Designing a minibinder against an ArsR-type helix-turn-helix protein

The target was an HTH arsR-type domain-containing protein from the Patescibacteria group. The site was a largely hydrophobic surface formed by the two ends of the chain shown, each with its adjoining helix.

The target sequence: MITNYRSLERVVKGFANHNRLKILELLKKEPELSVADIAERLKIGYENTSDHIRKLAIAGLVMKRNDGPNVRHKLTFRANSILVFCKKLE

The starting minibinder, 91 residues long: SPMIILLLAAFFAKEAAMERATPEQRERLDREFDDFLRISMRLAREEERGEPDEPPRLYYDPESGEYIPMSKRQRRAYQRFLRILREVRAN

Computed backbone of the complex, before any changes:
Amino acid sequence: MITNYRSLERVVKGFANHNRLKILELLKKEPELSVADIAERLKIGYENTSDHIRKLAIAGLVMKRNDGPNVRHKLTFRANSILVFCKKLE
Amino acid sequence: SPMIILLLAAFFAKEAAMERATPEQRERLDREFDDFLRISMRLAREEERGEPDEPPRLYYDPESGEYIPMSKRQRRAYQRFLRILREVRAN
Repeated sequence: MITNYRSLERVVKGFANHNRLKILELLKKEPELSVADIAERLKIGYENTSDHIRKLAIAGLVMKRNDGPNVRHKLTFRANSILVFCKKLE
Repeated sequence: SPMIILLLAAFFAKEAAMERATPEQRERLDREFDDFLRISMRLAREEERGEPDEPPRLYYDPESGEYIPMSKRQRRAYQRFLRILREVRAN
């Protein structure tokens, strides 16, 4: 049942960016990375990476895990489903 | 794009239904969703090229309660998907 198109629109806008999709794919392969780890792997700036991760978290696609001194990030269940959906669009 | 939002909503409805579905129903859900997706993407590409076979008409979607523009082919594929979705929900 489709009950909230505006909510779904916000999710689509959250992942409809090539760098944000790359971040999701990276976290699927290598879970629980810090912002610095992600930035290094994708060779994009730390601040740009942090901003993308914030947008993904607002969309409910990435969550934080506290692990001592470093904040790490993992995919939510919804993000895994969205990667499957995106693959079907190819 | 309103169509991408609908396709995503349909995809989530399919995934939610999988928990109640028998193996045979899961296969039908996937097949009918994939068919609807494929038809929708093909028509979107035809529209971008200015080659649509038939203009879409507004169609009442019982899942969203909204009128949605669909071609006849999209509507038929969507209705097949909704049929199996409703069958699974009735389990």

Nothing was measured at the bench, so all structures and binding outcomes here are computed. Each variant was made from the working design, meaning the best binder up to that point, and every substitution was in the binder.

The first variant had methionine in place of Phe12, on helix 1, and leucine in place of Asp34, on helix 2. Phe12 had rested against the target's Leu8, Arg78 and Ile82, and Asp34 had formed a salt bridge with its Lys88. The pair was predicted to be severely damaging. No reliable binding pose emerged, perhaps because an aromatic contact and a charge pair were removed together.

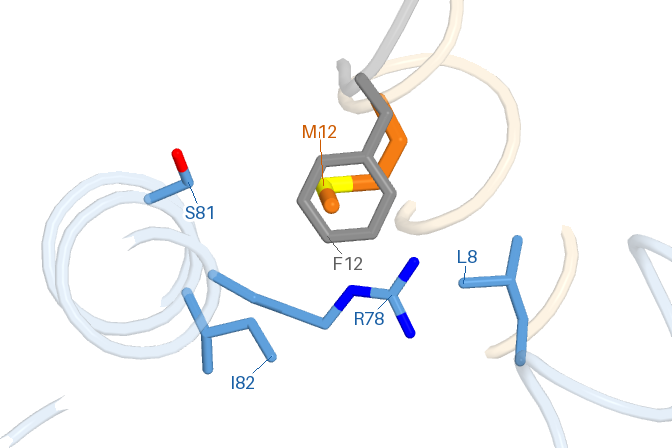
Methionine (orange) in place of Phe12 (gray), with target Leu8, Arg78, Ser81 and Ile82 in blue. Here and below, any dashes link polar atoms that lie close in one sampled model; a bond that most other predictions lack is treated as absent in the text.

Next came arginine in place of Phe33, which lay against target Phe85, and phenylalanine in place of Ser64, a loop residue that touched target Ile2 and hydrogen-bonded to target Tyr5. This variant was expected to be a far weaker binder. Its placement was uncertain, and either the charge beside a hydrophobic patch or the bulkier loop could have been responsible.

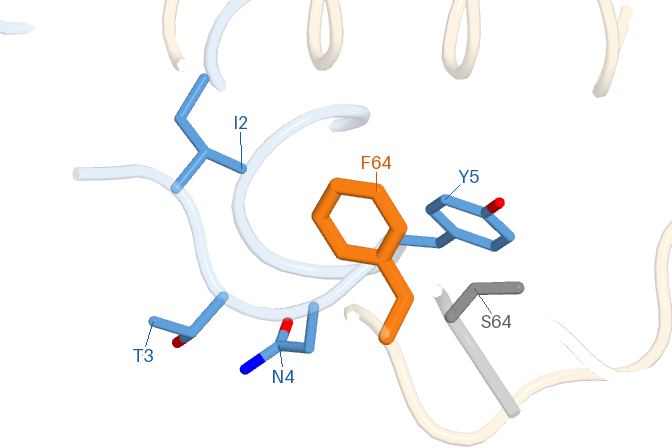
Phenylalanine in place of Ser64, near target Ile2, Thr3 and Tyr5.

Arginine in place of Leu7, another neighbor of target Phe85, was paired with methionine in place of Arg89, which grazed target Met1 from helix 3. The result was computed to be unfavorable. Arg7 still reached Phe85, Met89 had no lasting partner, and new contacts appeared elsewhere. Possibly a charged side chain covered the ring less well than leucine.

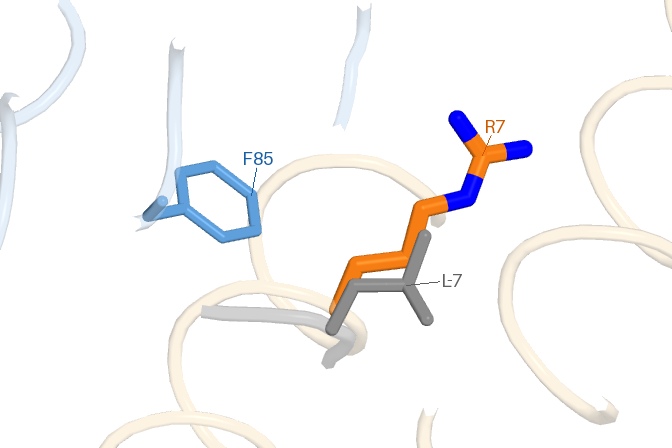
Arginine in place of Leu7, beside target Phe85.

The starting design then received leucine in place of both Ala13 and Ser64. The alanine had only brushed target Met1, while the serine had met target Ile2 and Tyr5. This was predicted to be advantageous and became the working design. Leu64 gave up the hydrogen bond and settled against target Thr3, which Leu13 also grazed. Along helix 1, Ile4 gained target Val12 and the binder's Leu8 gained the target's Leu8, although Ala9 lost target Ile2. Better nonpolar packing seemed a likely reason, but neither leucine was tested alone.

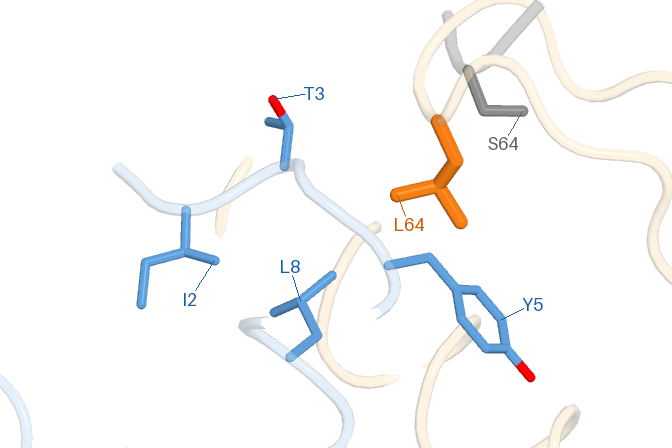
Leucine in place of Ser64, with target Ile2, Thr3, Tyr5 and Leu8.

Aspartate in place of Leu13 and glutamine in place of Met41 altered light contacts with target Thr3 and Leu89, respectively. They were predicted to be tolerated, with no real gain, and were not kept. Gln41 hydrogen-bonded to the Leu89 backbone and Asp13 brushed target Met1, but helix 1 lost some packing, so gains and losses may have cancelled.

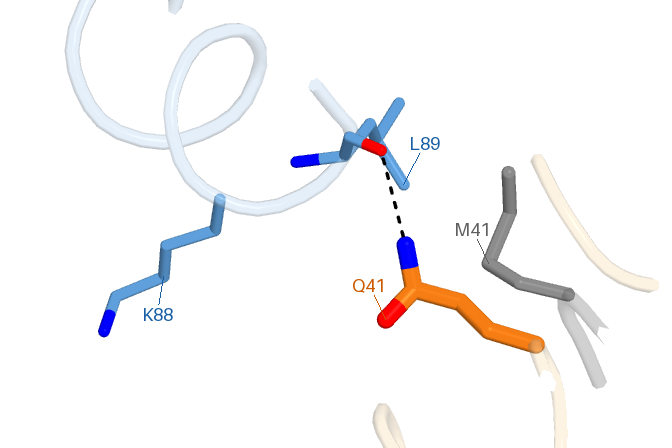
Glutamine in place of Met41, near target Lys88 and Leu89.

Arginine in place of Met41, the helix 2 residue that just reached target Leu89, was tried alone. It was computed to be favorable and was carried forward. Arg41 lay against Leu89 and hydrogen-bonded to the backbone of target Leu89 and Glu90. Arginine probably suited this spot because the end of a helix exposes carbonyl oxygens to a long, positively charged donor.

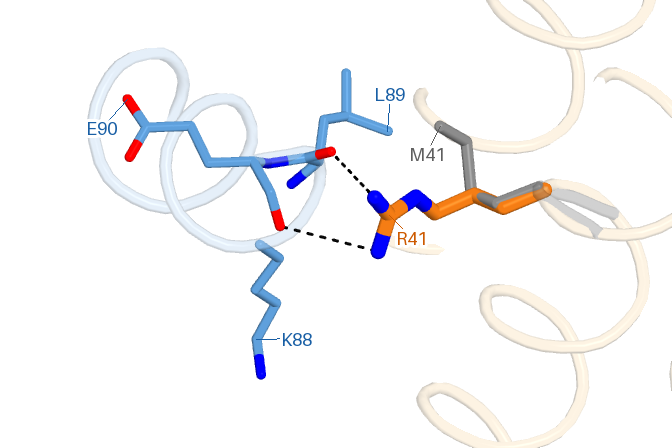
Arginine in place of Met41, near target Lys88, Leu89 and Glu90.

Another variant put leucine in place of Ile5, which nestled among target Tyr5, Leu8 and Glu9, and glutamine in place of Leu37, which leaned on target Lys88. It was expected to be a much weaker binder, and no trustworthy complex emerged. Position 5 may have needed isoleucine's shape, or position 37 a nonpolar side chain.

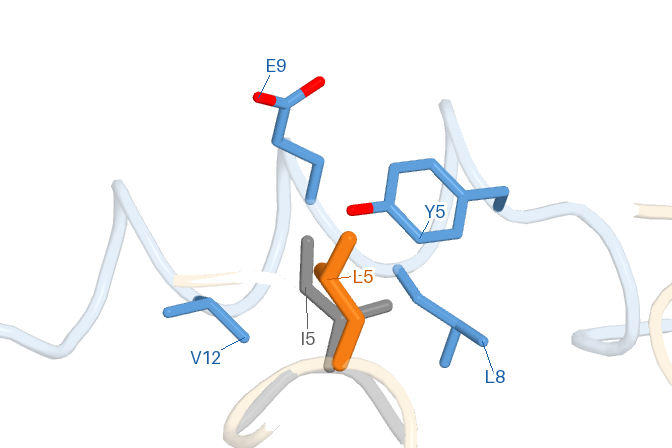
Leucine in place of Ile5, laid onto the earlier design's pose, with target Tyr5, Leu8, Glu9 and Val12.

Phenylalanine in place of that same Ile5 came with leucine in place of Phe11, whose ring had spanned target Ser81, Val84, Phe85 and Lys88. These were computed to be highly unfavorable, leaving the pose unresolved. Crowding at one position and lost coverage at the other were both plausible.

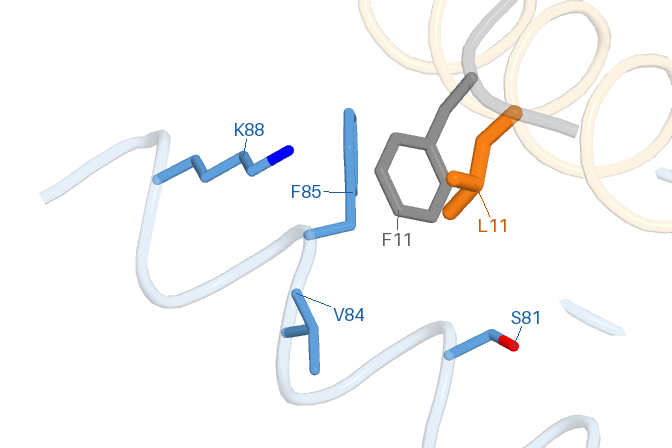
Leucine in place of Phe11, with target Ser81, Val84, Phe85 and Lys88.

Alanine in place of Ser40 changed a helix 2 residue with no consistent target contact. The substitution was computed to be neutral and was not retained. Alanine found no partner either, which probably explained the indifference.

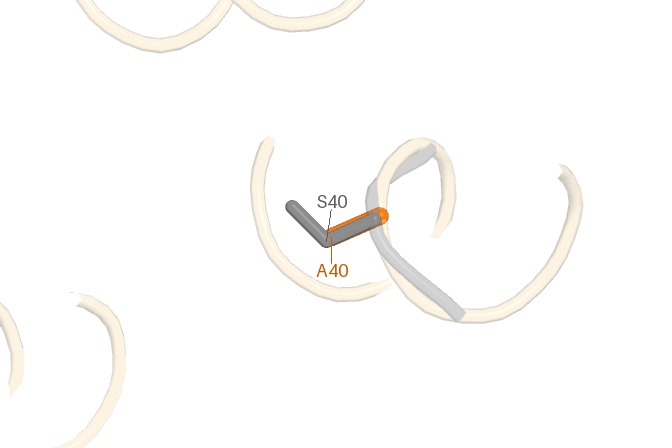
Alanine in place of Ser40, with no target residue close enough to draw.

Then came isoleucine in place of Leu37, beside target Lys88, and leucine in place of Ile68, a strand residue against target Tyr5. Expected to be a stronger binder, this variant became the working design. Ile37 now met target Leu89 and Leu68 stayed on Tyr5, while Phe11 lost target Lys88 and Phe12 lost target Ile82. The contacts did not clearly explain the gain, though altered branching may have improved the fit.

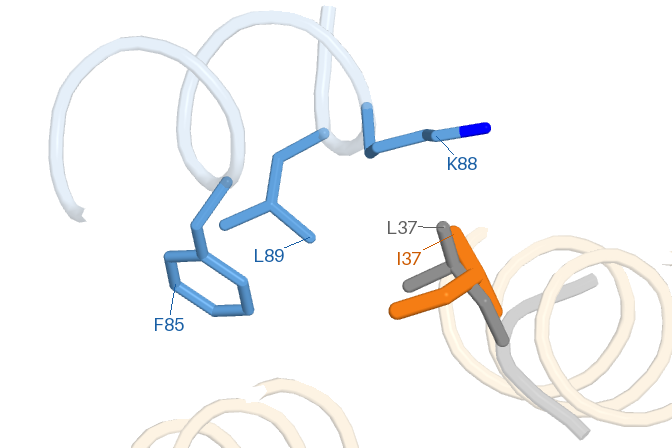
Isoleucine in place of Leu37, with target Phe85, Lys88 and Leu89.

Valine in place of Ile5 was combined with arginine in place of the binder's Leu8. Ile5 had held its contacts with target Tyr5, Leu8 and Glu9, and the leucine had sat among target Leu8, Val11, Ile82 and Phe85. The combination was predicted to be very damaging, and the binder could not be placed reliably. Burying a charge was a likely cost, although shortening residue 5 may also have mattered.

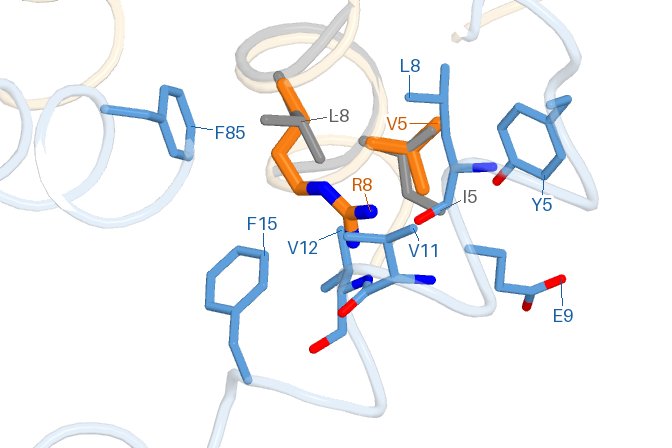
Arginine in place of Leu8 and valine in place of Ile5, laid onto the earlier design's pose, with target Tyr5, Leu8, Val11 and Phe85.

Serine in place of Phe33, by now only skimming target Lys88, accompanied threonine in place of Glu66, a strand residue against target Tyr5. This was computed to be strongly unfavorable, with no dependable pose. So light a contact explained little, but Phe33 might have supported the binder's own fold.

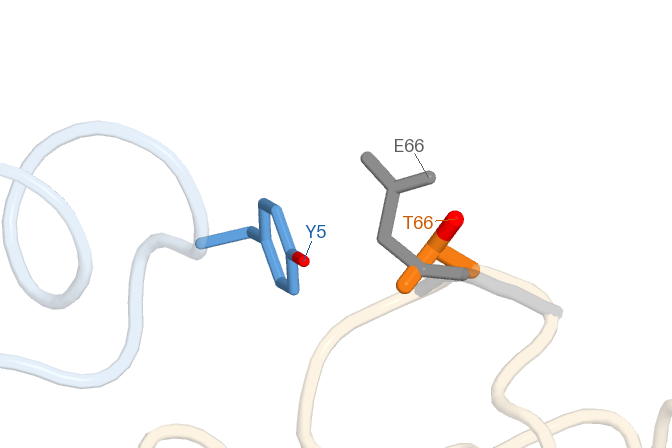
Threonine in place of Glu66, laid onto the earlier design's pose, beside target Tyr5.

Lysine in place of Glu66 reversed the charge next to target Tyr5. It was predicted to be tolerated without benefit, so glutamate stayed. Lysine kept the contact, suggesting that the side chain's aliphatic stem mattered more than its charge.

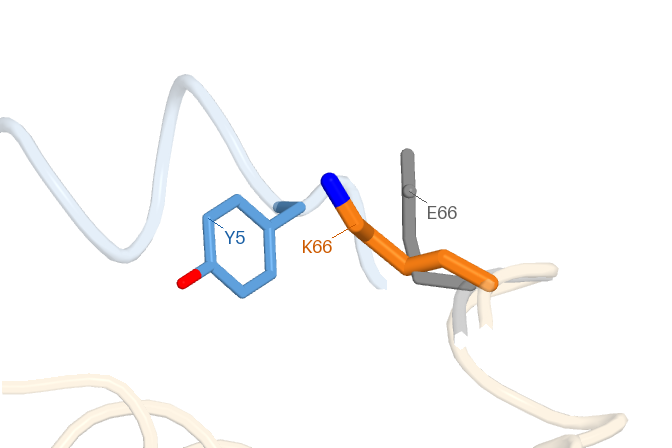
Lysine in place of Glu66, beside target Tyr5.

Aspartate in place of Glu66, that neighbor of target Tyr5, was joined by leucine in place of Arg41, which had bonded to the backbone of target Leu89 and Glu90. A far weaker binder was expected. Leu41 still touched Leu89 but made no hydrogen bonds, the shorter Asp66 scarcely reached Tyr5, and binder Ala16 lost target Met1. Any of these losses could have contributed.

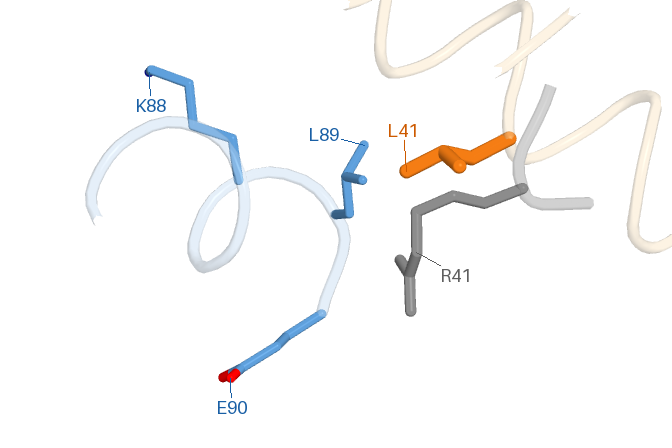
Leucine in place of Arg41, near target Lys88, Leu89 and Glu90.

Tryptophan in place of the binder's Leu8 enlarged the residue surrounded by target Leu8, Val11, Ile82 and Phe85. This alone was predicted to be severely damaging. No convincing pose remained, presumably because the hollow was too small for an indole ring.

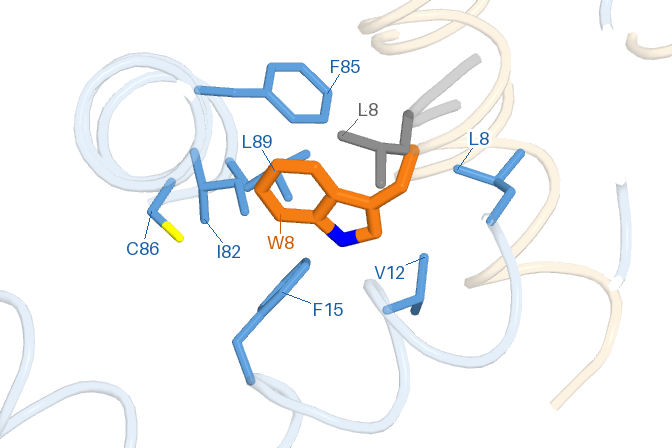
Tryptophan in place of Leu8, with target Leu8, Val12, Phe15, Ile82 and Phe85.

Leucine in place of Phe12, which now covered target Met1, Ile2 and Leu8, was tried with methionine in place of Arg41, the donor to the target's backbone. Together they were computed to be very unfavorable. Leu12 only brushed Met1 and Leu8, and Met41 touched target Leu89 without hydrogen bonds. Undoing the earlier arginine gain probably accounted for some of the loss, and thinner packing may have added to it.

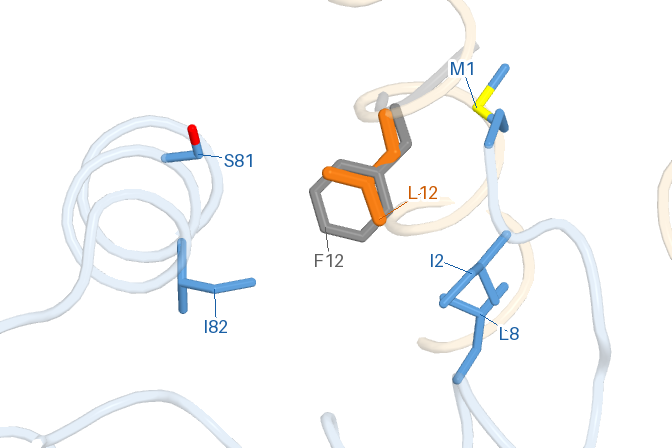
Leucine in place of Phe12, with target Met1, Ile2, Leu8 and Ile82.

Isoleucine in place of Leu13, which by now lay on target Met1 and Thr3, came with threonine in place of Leu64, which lay on target Thr3 and Tyr5. This variant was expected to be a weaker binder and was set aside. Ile13 made no stable contact, Thr64 kept only Tyr5, and binder Ala16 lost Met1. These beta-branched residues apparently lacked leucine's reach.

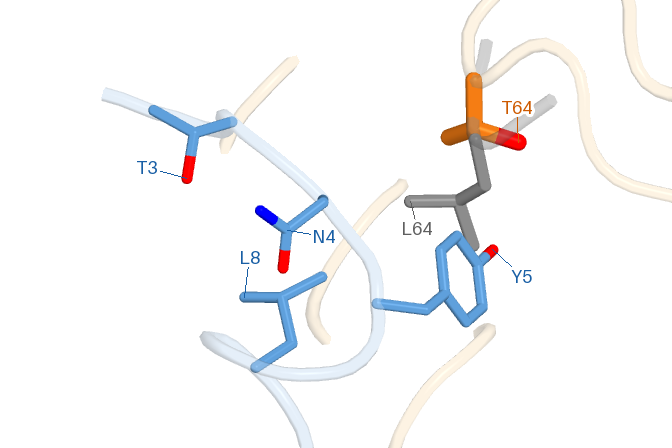
Threonine in place of Leu64, with target Thr3, Asn4, Tyr5 and Leu8.

The best design overall therefore carried leucine in place of Ala13, Ser64 and Ile68, isoleucine in place of Leu37, and arginine in place of Met41. It was expected to be a far stronger binder than the start, and its interface was predicted with confidence.

Its sequence: SPMIILLLAAFFLKEAAMERATPEQRERLDREFDDFIRISRRLAREEERGEPDEPPRLYYDPELGEYLPMSKRQRRAYQRFLRILREVRAN

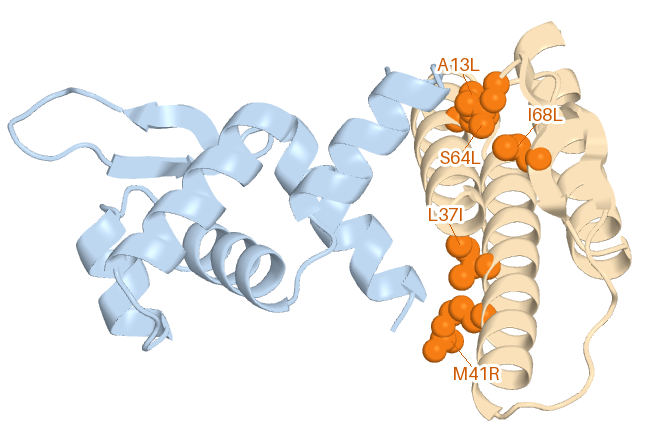
The final complex, with the target pale blue, the binder pale orange and the side chains that differ from the start as orange spheres.

For this target, the predictions favored a closely fitted hydrophobic face on binder helix 1. Ile5 lay against the target's first helix, Leu8 fitted between its two helices, and Phe11 and Phe12 covered the surroundings of target Phe85 and the target's N-terminus. Leucines at binder positions 13 and 64 extended that cover, while Leu68 and a long side chain of either charge at 66 met target Tyr5. On helix 2, the favored design had Asp34 paired with target Lys88, a nonpolar Ile37 on target Leu89, and Arg41 bonding to the backbone at the target's C-terminal end.

The clearest predictions, from single substitutions, favored arginine at 41 and argued against tryptophan's bulk at 8. With less certainty, because those changes came in pairs, they also argued against putting charge on the hydrophobic face, replacing Ile5 or Asp34, and giving up the phenylalanines at 11, 12 and 33.